Interviewer: Which surface of the target does this nanobody cover?

Designer: A helical patch and neighbouring strands and loops on a bacterial DNA-binding transcriptional regulator of the ArsR family. Every structure and every effect on binding here comes from computation, not experiment.

Interviewer: The target sequence is: MEKLDAIAALSALAQDTRLDIFRLLVEAGPDGLPAGRIGERLGLPLTTLSFHLNQLKQANLVSFRRESRSLIYSASYPTMKALMGYLSENCCEGDPAACGIGACDPALVPPGIDDETSSRPRVR

The starting nanobody, numbered sequentially along its chain, is: QVQLVETGGGLVQPGGSLRLSCTASGFTSTNAYMNWVRQAPGKGLEWLSGIERKDGKTYYVDSVKGRFTISRDNAKNTLYLQMNSLQPDDTAVYFCARTDYDEYDEYNLEWYWGQGTQVTVSS

Evaluate N35L with Y59F and Y107L: better binder, worse or equivalent?

Designer: A worse binder, as predicted, so the start remains the current lead. In CDR1, leucine cannot make Asn35's hydrogen bond to target Thr47, a plausible cost. Phe59 in CDR2 still rests on target Pro45, while Leu107 in CDR3 keeps target Ala35 and trades Gly36 for Leu46.

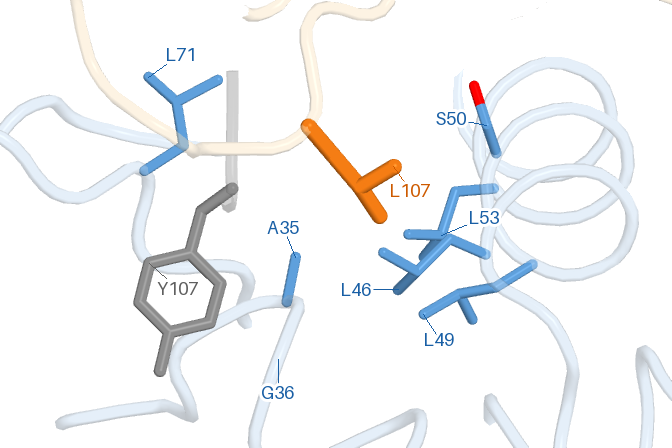
Y107L, with the old side chain gray, the new one orange, and target residues including Ala35, Gly36 and Leu46 blue. Only one of the repeated predictions is pictured each time, with dashes for its possible hydrogen bonds; only those that persist from model to model count as bonds in the text.

Interviewer: Is Y33F with Y59R bad news for binding?

Designer: Yes, predicted binding suffers. The binder's Tyr33 in CDR1 lies against target Leu46 and Thr47, and Tyr59 against Pro45. The mutant cannot be placed reliably, so what the replacements do is unclear.

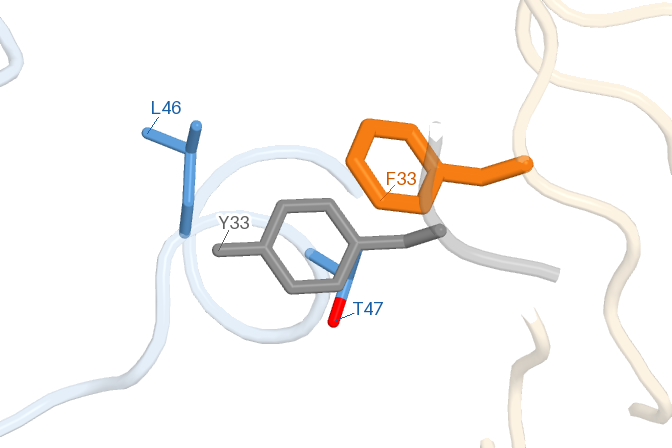
Y33F beside target Leu46 and Thr47.

Interviewer: In your view, is Y107R with L109H a gain or a loss?

Designer: Seemingly a wash in the predictions, so neither is kept. Arg107 lets go of target Ala35 and Gly36. Also in CDR3, His109 exchanges leucine's contacts with target Leu46 and Ser50 for Leu71 and Tyr73, hydrogen bonding to the latter, which may compensate.

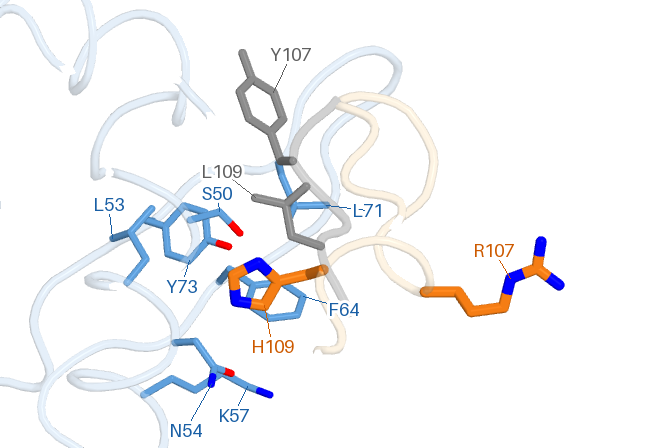
L109H and Y107R near target Leu71 and Tyr73, with the old binder laid onto the new pose.

Interviewer: How does T99R with Y107L and L109F compare: better, worse or equivalent?

Designer: Far worse, by prediction. Thr99 in CDR3 only grazes target Thr47 and Ser50, and a long, charged arginine may fit poorly there. But two packing residues change too, and without a dependable pose the blame stays unassigned.

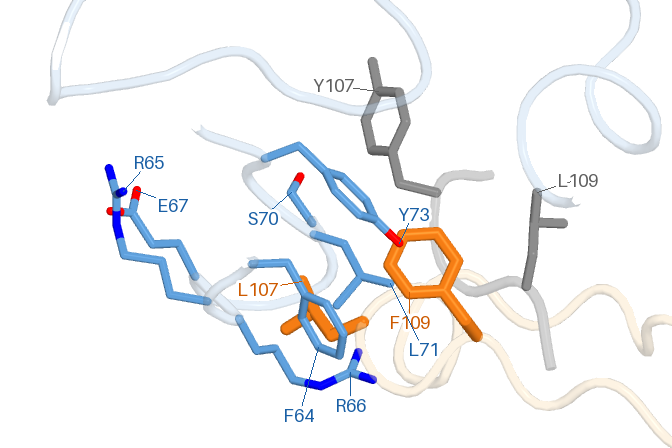
Y107L and L109F laid onto the earlier design's pose, near target Phe64, Arg66 and Leu71.

Interviewer: Real talk, is T99V with D105Y bad news?

Designer: No, good news: predicted binding rises, and this becomes the current lead. In CDR3, Asp105's salt bridge to target Arg66 gives way to a tyrosine that hydrogen bonds to it and lies along Arg66, Arg69, Ser70 and Leu71. Val99 just brushes target Ser50. The broader packing may outweigh the loss of binder Asn35's hydrogen bond, though neither mutation is tested alone.

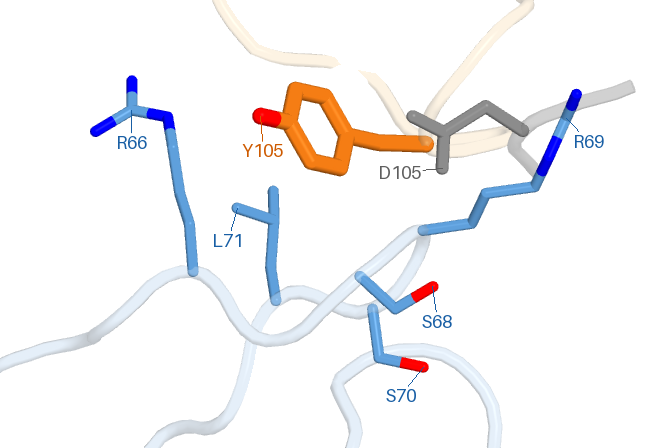
D105Y with target Arg66, Arg69, Ser70 and Leu71.

Interviewer: Would you call N35D with N108D a gain or a loss?

Designer: A predicted loss. Asn108 in CDR3 touches target Leu46 and Ser50, with a backbone hydrogen bond to the serine, whereas Asp108 holds nothing steadily. Asp35 brings a charge near target Thr47 and Phe51, which offer no countercharge. Binder Tyr105 also loses its hydrogen bond to target Arg66.

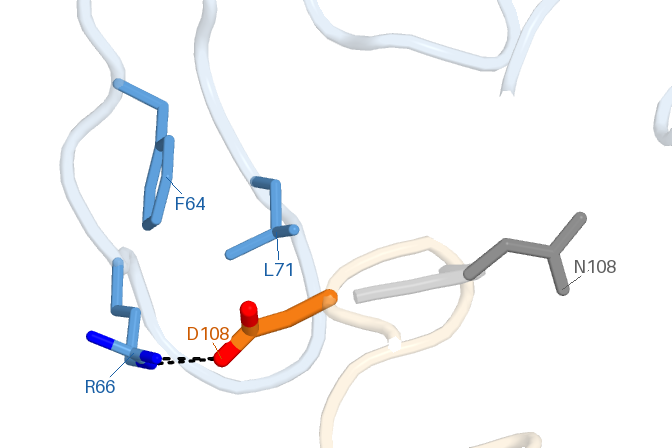
N108D with target Phe64, Arg66 and Leu71, the old binder laid onto the new pose.

Interviewer: Evaluate Y59W with Y104D and W111T.

Designer: A far worse binder in the predictions. In CDR3, Trp111 hydrogen bonds to target Ser50 and covers Ser50, Phe51 and Asn54; the much smaller threonine keeps none of that. Asp104 gives up tyrosine's packing on target Ser68 and Arg69, and the binder shifts. Trp59 reaches target Pro45 and Thr47, apparently too little in return.

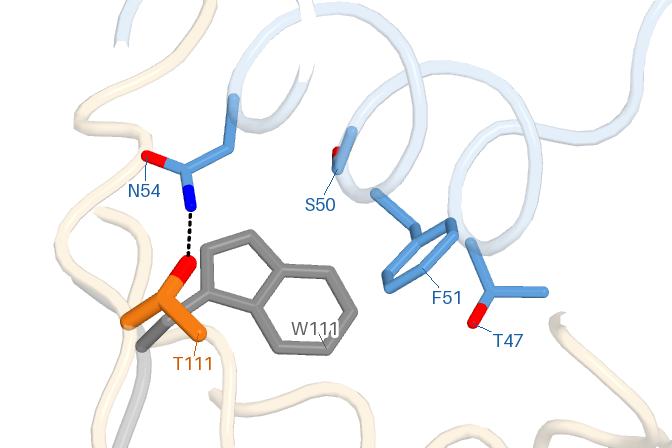
W111T facing target Ser50, Phe51 and Asn54.

Interviewer: Does Y33S with Y59R and E106V hurt?

Designer: Yes, modelled binding suffers. Arg59 meets target Pro45, and Val106 in CDR3 meets Arg69 and Leu71. However, little Ser33 hardly reaches target Thr47, where the ring rests in the current lead, and binder Tyr105 loses hold of target Arg66. Those losses may outweigh the additions.

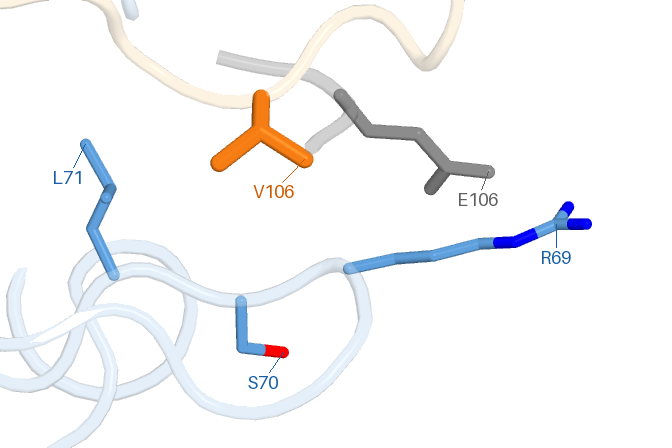
E106V beside target Arg69, Ser70 and Leu71.

Interviewer: Gain or loss for N35Y with Y107N?

Designer: A large computed loss. Binder Tyr107 now nestles among target Ala35, Leu46, Leu49, Ser50, Leu71 and Tyr73, a mostly nonpolar patch that asparagine probably fills poorly. Tyr35 may also be too bulky beside target Thr47. Both are inferences, since the mutant finds no trustworthy pose.

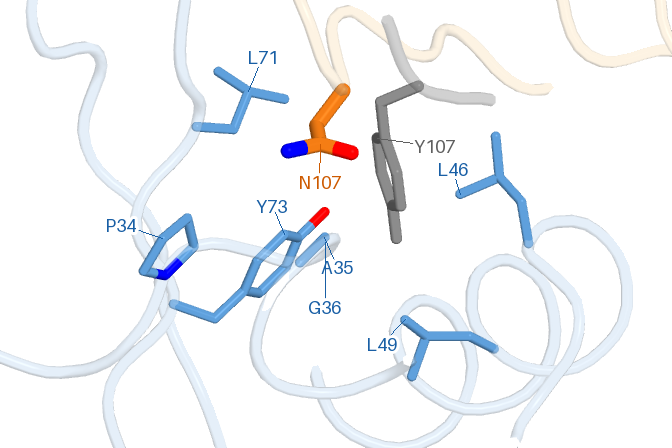
Y107N among target Ala35, Leu46, Leu49, Leu71 and Tyr73.

Interviewer: Y33L with N35S and Y104E: better, worse or equivalent?

Designer: Predicted to be equivalent, so the current lead stands. Leu33 supplies nonpolar packing on target Leu46 and Thr47, while Ser35 loses only a faint contact. Glu104 replaces ring packing with a salt bridge to target Arg69. Binder Tyr107 and Asn108 shed some contacts, perhaps cancelling any benefit.

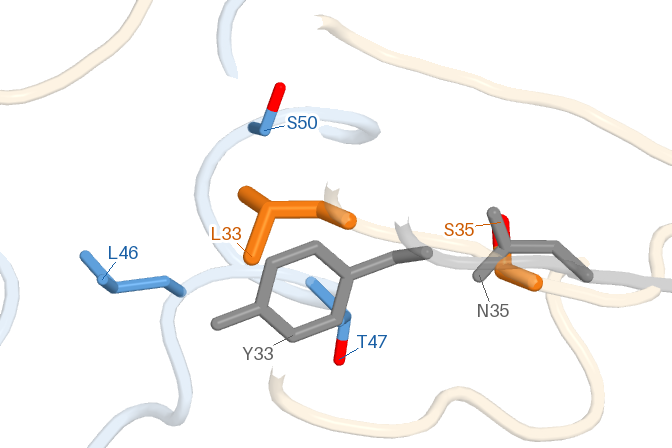
Y33L and N35S near target Leu46, Thr47 and Ser50.

Interviewer: Is Y105T with Y107R bad news?

Designer: Yes, binding is expected to suffer. Thr105 loses tyrosine's grip on the target's Arg66 to Leu71 stretch, and the pose moves. Arg107 leaves the nonpolar patch and sits near target Arg66, where the two positive charges probably repel.

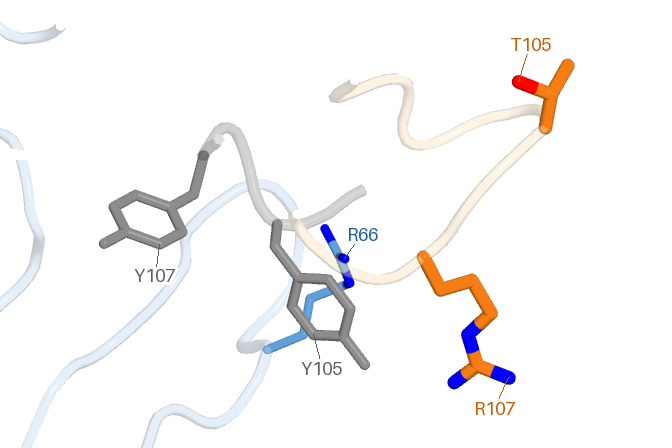
Y107R and Y105T near target Arg66, with the old binder laid onto the new pose.

Interviewer: Do you see T30D with Y104D and Y105E as a gain or a loss?

Designer: A predicted gain, and all three join the current lead. The contacts don't readily explain it: Asp30 in CDR1 and Glu105 have no stable partner, Asp104 merely skims target Arg69, and both tyrosines' packing is gone. Elsewhere, binder Tyr33 regains target Leu46, and Asn35 its hydrogen bond to Thr47. Added negative charge might also suit the target's arginines.

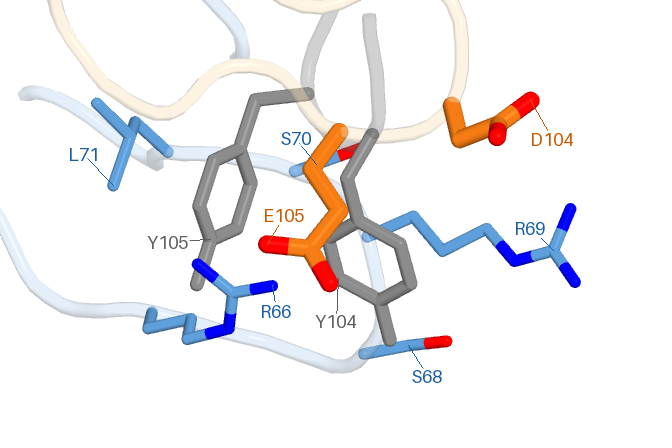
Y105E and Y104D beside target Arg66, Ser68 and Arg69.

Interviewer: Evaluate Y33F with W111L.

Designer: Far worse, as modelled, with no reliable pose. Phe33 keeps a ring that could still meet target Leu46 and Thr47. Leu111 lacks both tryptophan's hydrogen bond donor for target Ser50 and its broad face for Phe51, making it the likelier cause.

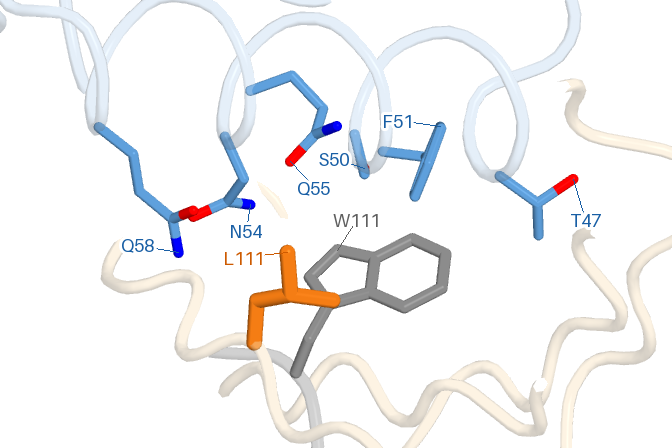
W111L facing target Ser50, Phe51 and Asn54.

Interviewer: Plainly, is R53V with V99L bad for binding?

Designer: No, computed binding rises, and both are carried forward. Binder position 53, in CDR2, makes no lasting contact before or after. Leucine at 99 reaches further than valine, turning a light touch into packing on target Leu46, Thr47 and Ser50. That probably helps, though an indirect effect of R53V remains possible.

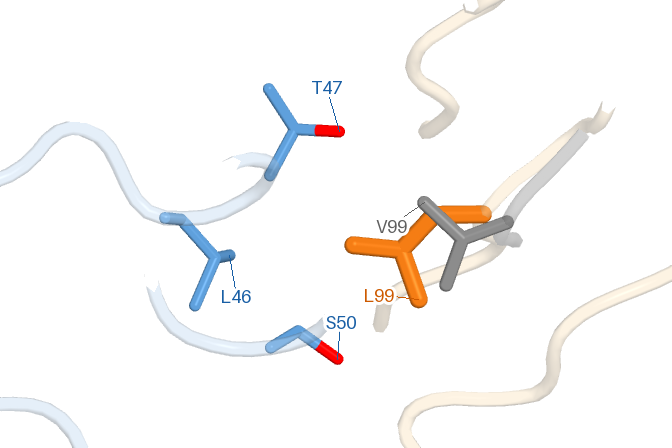
V99L against target Leu46, Thr47 and Ser50.

Interviewer: Is D104Y with E105D a gain or a loss?

Designer: A gain in the predictions, so the current lead takes back both starting residues. Tyr104, like the aspartate, only brushes target Arg69. Asp105 forms a salt bridge with target Arg66 that glutamate does not, suggesting the shorter side chain places its charge better. Binder Glu106 adds a hydrogen bond to target Leu71's backbone, and Tyr107 meets target Phe64.

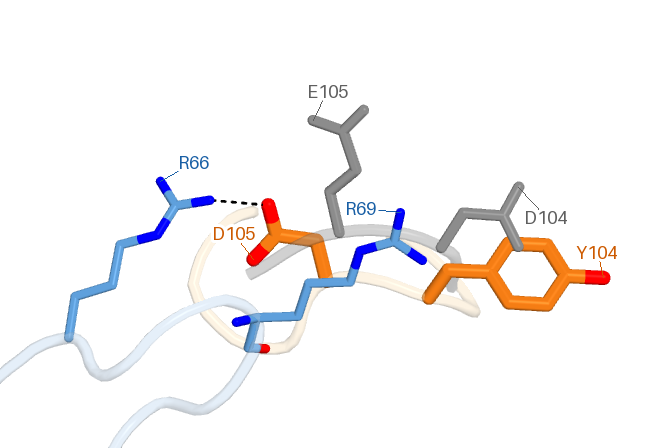
E105D and D104Y with target Arg66 and Arg69.

Interviewer: Y104D with W111S: better, worse or equivalent?

Designer: Predicted to be far worse, and neither is kept. The mutant has no convincing placement. Tyr104 has little contact to lose, and aspartate there appears in an earlier improvement, so suspicion falls on tiny Ser111 leaving target Ser50 and Phe51 uncovered.

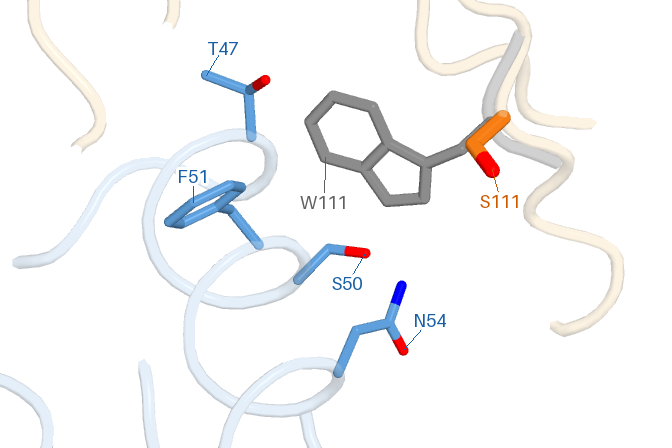
W111S laid onto the earlier design's pose, near target Ser50 and Phe51.

Interviewer: Which design comes out best overall?

Designer: The one whose net changes are T30D, R53V and T99L. It is predicted to bind far better than the start, with a confidently modelled interface. Its sequence is: QVQLVETGGGLVQPGGSLRLSCTASGFTSDNAYMNWVRQAPGKGLEWLSGIEVKDGKTYYVDSVKGRFTISRDNAKNTLYLQMNSLQPDDTAVYFCARLDYDEYDEYNLEWYWGQGTQVTVSS

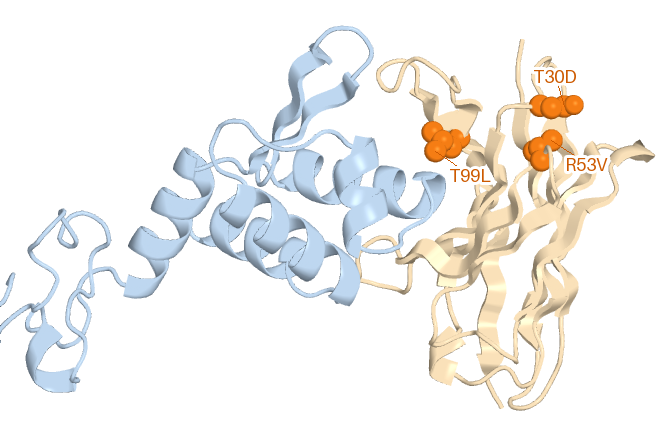
The final complex, target pale blue and binder pale orange, with side chains that differ from the start as orange spheres.

Interviewer: What does this target want from a binder?

Designer: The predictions favor nonpolar and aromatic cover for its helical patch. Binder Tyr33, Leu99 and Tyr101 meet target Leu46, and Tyr59 meets Pro45. Framework Val37, Leu45, Trp47 and Trp113 surround target Phe51 together with binder Trp111. Two hydrogen bonds accompany that packing, from Trp111 to target Ser50 and from Asn35 to target Thr47.

On the neighbouring strands, they favor a short acid at binder position 105 for target Arg66, Glu106 bonding to the target backbone, and an aromatic Tyr107 against target Phe64, Arg66 and Leu71.

They disfavor shrinking Trp111, since every mutant that does so fares far worse. Replacing Tyr33, Asn35 or Tyr107 at best breaks even. Because the mutations always come in groups, each of these single-position preferences remains an inference.